User: A loop histidine lies near a strand histidine and several phenylalanines at this site on a DUF952 domain-containing protein from Chlorophyta. I have a 91-residue minibinder for it.

Target: MAAAEAAPLFHMVQESLWTAAKASGKPYFPPTYEQDGFIHLTADARFLLGIGNHFYKSVPGNWLLLCLDPARLTAKVAFEPAAPVGSTSSDGLTAEKEDAPLFPHLYGTIDYEAVRSELAIERDDSGAFLAIPSLGIR

Starting binder: MSLAEKALKLLRKTLKKVFEEYDDMDKARKDLVEKYDIPSNQKDDPRDAVVYFAVEEVLEEYPEASPDIIGLLIINAFRLYDEFLEELKKR

Reply: That loop histidine is the target's His40, and the binder meets it with the start of its fourth helix. Every structure and outcome here is computed, and none is measured.

User: If I introduce E64G and G71E, does predicted binding go down?

Reply: No, it goes up, and this becomes the running best. Binder Gly71 only grazes target Phe47 and Phe103, whereas glutamate packs against both and Ile51, perhaps filling a gap. Position 64 loses its backbone hydrogen bond to target Val85. Neither replacement can be credited alone.

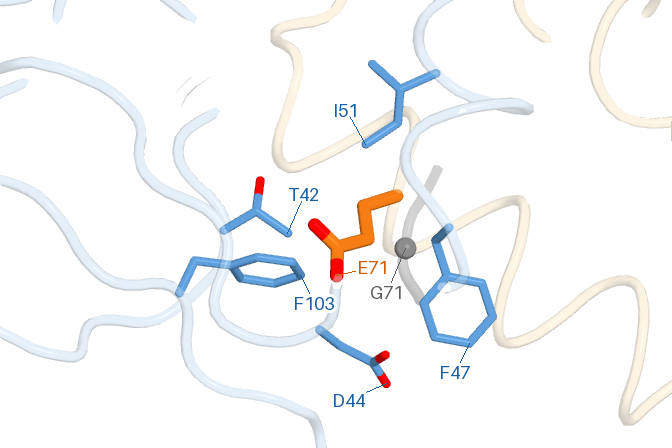
G71E near target Phe47, Ile51 and Phe103, with the old side chain gray, the new one orange and target residues blue. In every panel, a dashed line is a polar contact in that particular model; the text goes by what most predictions agree on, which may be fewer bonds.

User: Do D37E and D68A together improve the predicted affinity?

Reply: No, it drops sharply, and the pose shifts. Binder Asp68 hydrogen-bonds to target His40, His105 and the Ala83 backbone, which alanine's methyl group cannot do. Position 37 also loses its salt bridge to target Lys57, so either loss could matter.

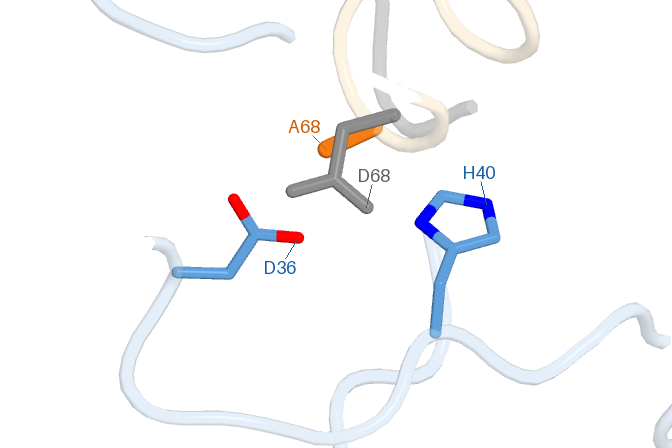
D68A near target Asp36 and His40, with the old binder laid onto the new pose.

User: Where does the N41A, E71W variant stand relative to the running best?

Reply: Far behind in predicted binding, with no reliable pose from which to read contacts. Alanine removes the binder amide that bonds to the target's Phe129 backbone, while tryptophan may crowd the space by target Phe47 and Phe103.

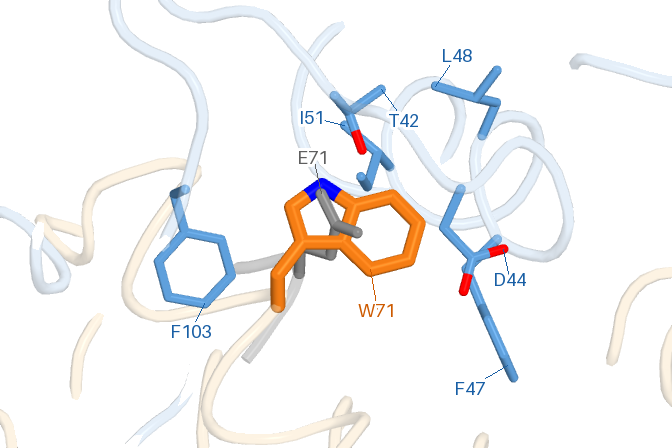
E71W with target Thr42, Asp44, Phe47, Leu48, Ile51 and Phe103.

User: With I74V, does binding go down?

Reply: Yes, it is predicted to drop. Binder Ile74 rests on target Phe47, Gly50, Ile51 and His54, while valine keeps only Phe47. The shorter side chain probably covers too little of this helix.

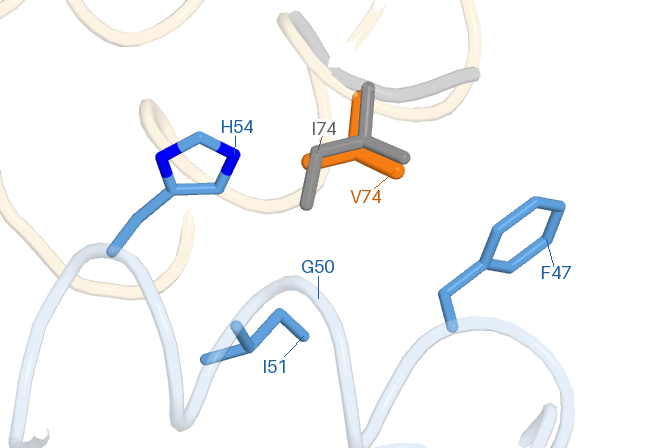
I74V beside target Phe47, Gly50, Ile51 and His54.

User: Does Y52H improve affinity?

Reply: No, predicted affinity falls. Binder Tyr52 packs against target Asn53 and His54 and hydrogen-bonds to Lys57. Histidine makes no lasting contact, perhaps because its ring is smaller and more polar.

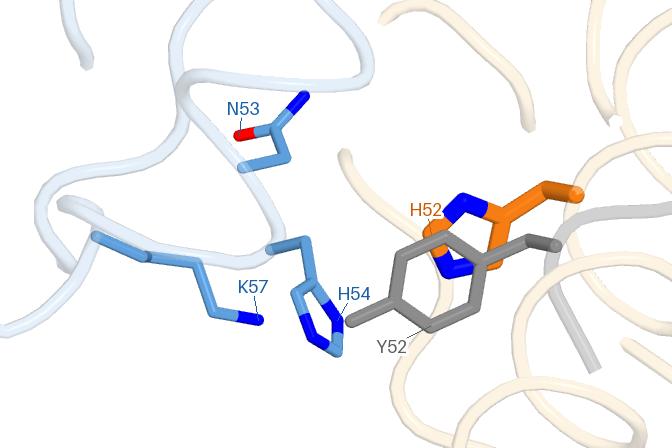
Y52H beside target Asn53, His54 and Lys57.

User: Where does the L59V variant stand?

Reply: Far ahead in predicted binding, so it becomes the running best. Binder Leu59, in the third helix, packs against target His54, which valine only brushes. A smaller side chain might let the surfaces settle together, but the contacts do not explain the gain.

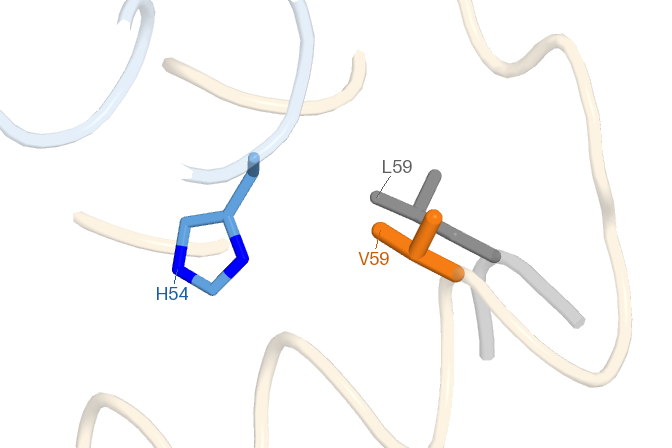
L59V beside target His54.

User: If I add L10A, E20K, K43R and F78H, does binding go down?

Reply: No, it is predicted to rise, and all four carry forward. None of these positions touches the target steadily, before or after. Elsewhere, binder Gly64 gains a backbone hydrogen bond with target Val85. The effect is presumably indirect and cannot be assigned to one replacement.

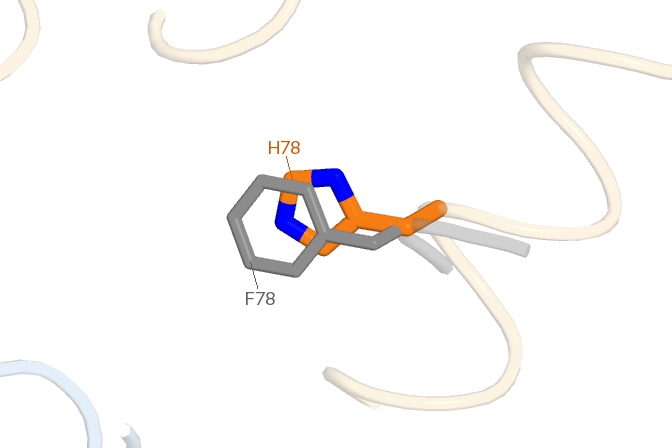
F78H, with no target residue close enough to be drawn.

User: Do A65S and E71D improve affinity?

Reply: No, modelled affinity drops. Binder position 65 skims target Phe55 and Val85 either way. Asp71 keeps glutamate's packing on target Phe47 and Phe103 and adds Ile51, which binder Ile70 loses. A shorter side chain may bring its charge too near nonpolar surface, but the contacts give no clear cause.

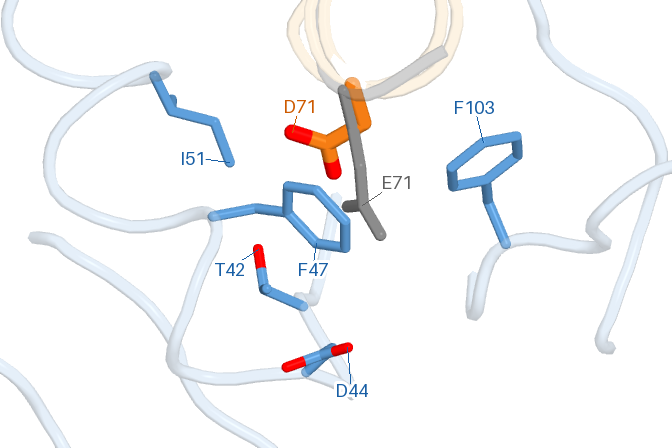
E71D with target Thr42, Asp44, Phe47, Ile51 and Phe103.

User: Where does E71W alone stand against the running best?

Reply: Far behind, by prediction. Tryptophan keeps glutamate's contacts and adds target Thr42, Asp44 and Ile51, but binder Gly64 and Ser66 lose contacts with target Val85 and Pro84. The bulky ring probably disturbs the surrounding fit, so touching more need not help.

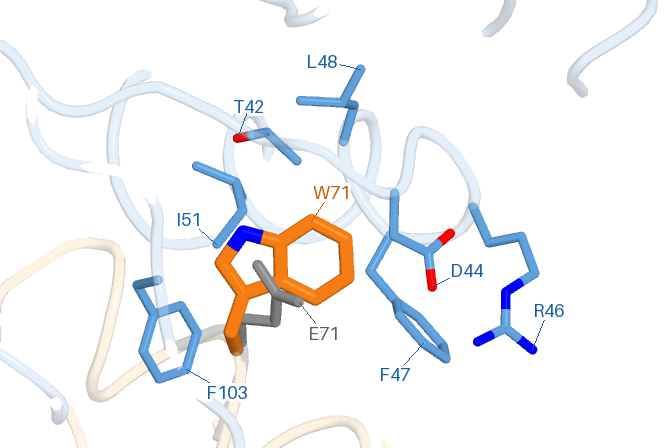
E71W among target Thr42, Asp44, Arg46, Phe47, Leu48, Ile51 and Phe103.

User: Does binding go down with Y52F?

Reply: No, predicted binding holds about steady, and the running best keeps tyrosine. Both rings pack against target His54. Given the histidine result, the six-membered ring seems to matter more than the hydroxyl.

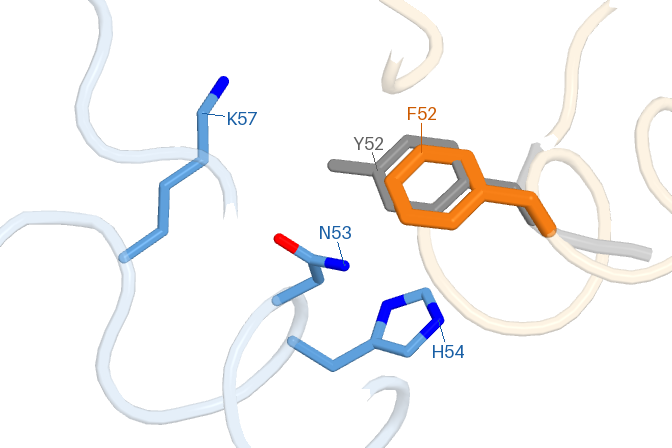
Y52F beside target Asn53, His54 and Lys57.

User: Does S66I improve affinity?

Reply: No, computed affinity drops. Binder Ser66, just before the fourth helix, hydrogen-bonds to the target's Ala83 backbone and nestles against Pro84 and Val85. Isoleucine trades these for target His40, and binder Asp68 loses its own bond to Ala83. This spot seems to suit a small polar residue.

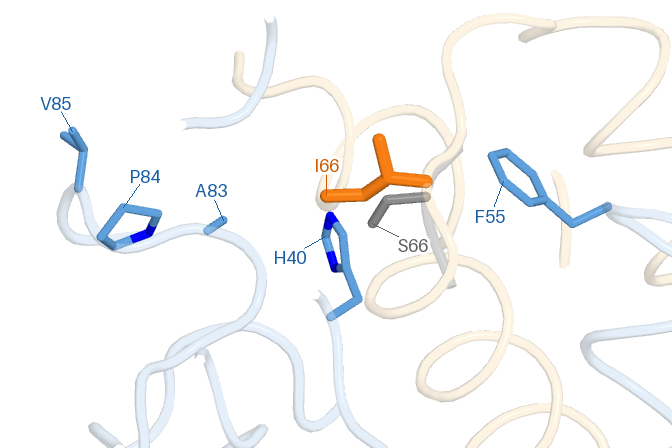
S66I with target His40, Phe55, Ala83, Pro84 and Val85.

User: Where does a variant with D37E, Y52R, A65R and S66Q stand?

Reply: Far behind in predicted binding. Binder Glu37 keeps the salt bridge to target Lys57 but loses the backbone hydrogen bond. Arg52 moves from target His54 to Asn53, and Arg65 only grazes target Phe55. Gln66 retains target Val85 but loses Ala83 and Pro84. That fits a preference for serine, though no single cause is isolated.

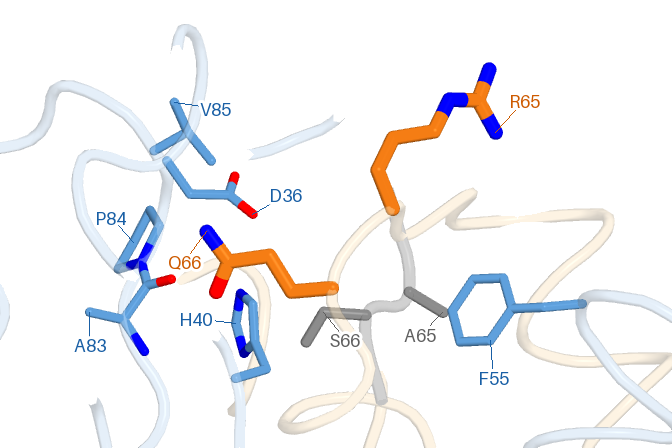
S66Q and A65R with target Asp36, His40, Phe55, Ala83, Pro84 and Val85.

User: If I introduce P39A and I70E, does binding go down?

Reply: Yes, the predicted drop is large. Binder Glu70 keeps isoleucine's packing on target Ile51, His54 and Phe55, and even hydrogen-bonds to His54, but burying a charge there is probably costly. Binder position 39 also swaps target Ala128 for Lys57, and binder Asn41 loses its bond to the target's Leu130 backbone, so either replacement may be responsible.

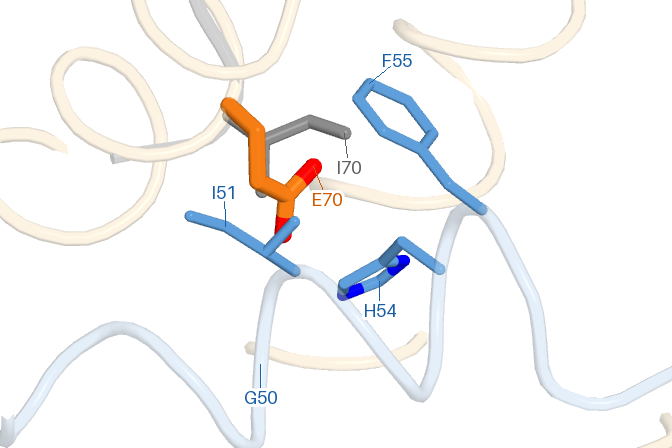
I70E beside target Gly50, Ile51, His54 and Phe55.

User: Does P67L improve affinity?

Reply: No, predicted affinity declines. Binder Pro67 sits against target His40, Ile51 and Phe55. Leucine exchanges Ile51 for Tyr56, and binder Gly64 loses its bond to target Val85. Proline's compact, rigid ring suits the start of a helix and may hold the preceding loop in position.

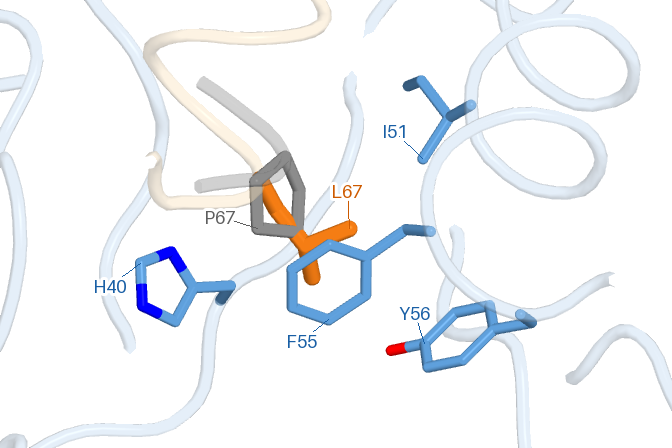
P67L among target His40, Ile51, Phe55 and Tyr56.

User: Where does the L3Y, A65L, P67I, I69K variant stand?

Reply: Behind the running best in modelled binding. Binder Tyr3 loses leucine's contact with target Pro84, and Leu65 only brushes target Phe55. Lys69 leaves target Ala82 for Leu93 and a salt bridge with Asp91. Ile67 keeps proline's partners, yet the binder's Gly64 bond to target Val85 disappears again. That fits a role for proline in shaping the loop, without singling it out.

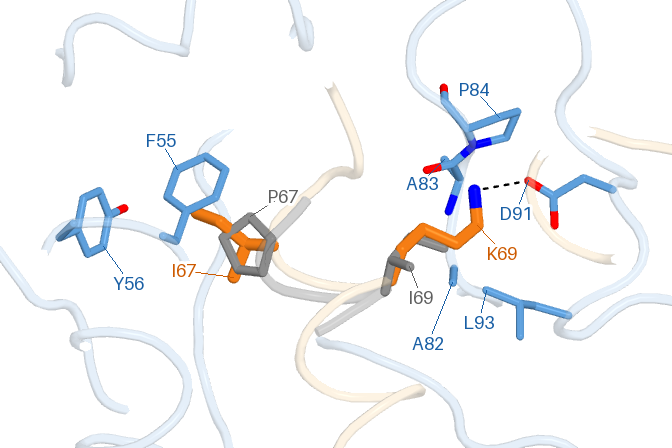
P67I and I69K with target Phe55, Tyr56, Ala82, Ala83, Pro84, Asp91 and Leu93.

User: With D68W, does binding go down?

Reply: Yes, predicted binding falls sharply and the pose shifts. Tryptophan packs against target Asp36, His40, Ala82 and Pro84 but loses aspartate's hydrogen bonds to His40, His105 and Ala83. With alanine also losing them, the likely need is a short hydrogen-bond acceptor.

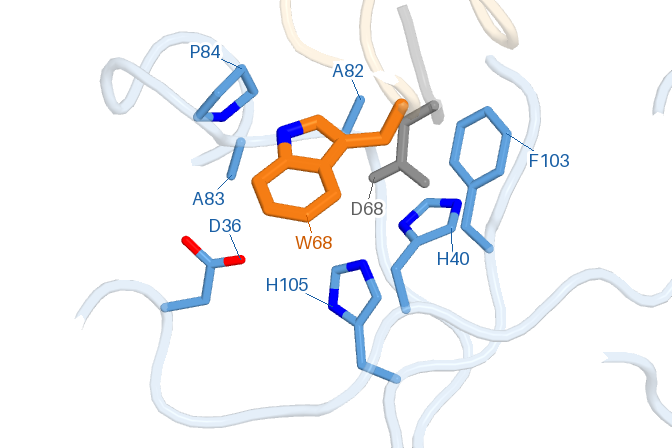
D68W with target Asp36, His40, Ala82, Ala83, Pro84, Phe103 and His105.

User: Which design is best overall?

Reply: The one carrying L10A, E20K, K43R, L59V, E64G, G71E and F78H. It is predicted to bind far better than the start, with a confidently modelled interface.

Final binder: MSLAEKALKALRKTLKKVFKEYDDMDKARKDLVEKYDIPSNQRDDPRDAVVYFAVEEVVEEYPGASPDIIELLIINAHRLYDEFLEELKKR

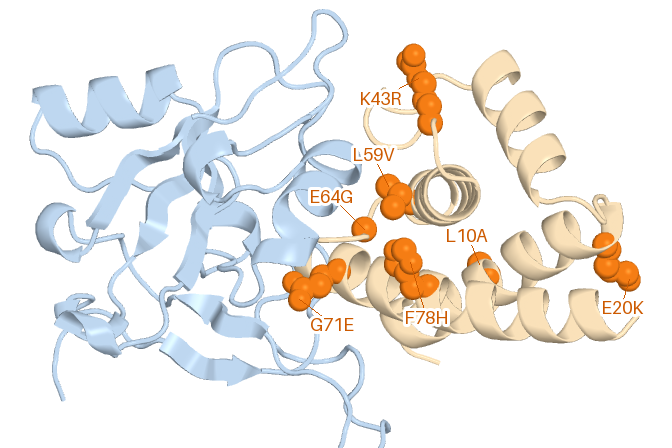
The whole final complex, with the target pale blue, the binder pale orange and side chains that differ from the start as orange spheres.

User: What does this target want from a binder?

Reply: The predictions favor a polar anchor surrounded by close packing. Binder Asp68 bonds to target His40 and His105 and, along with the small Ser66, to the Ala83 backbone, with a rigid Pro67 between them. The target helix from Phe47 to Phe55 appears to suit isoleucines at binder positions 70 and 74, with glutamate at 71 reaching toward target Phe103.

Beside target His54, the predictions favor tyrosine or phenylalanine at binder position 52 and valine over leucine at 59. Binder Asp37 and Asn41 hold target Lys57 and the Phe129–Leu130 backbone, though neither is tested alone.

They disfavor tryptophan at binder positions 68 and 71, larger residues at 66 and 67, histidine at 52, valine at 74 and, less certainly, a charge at 70.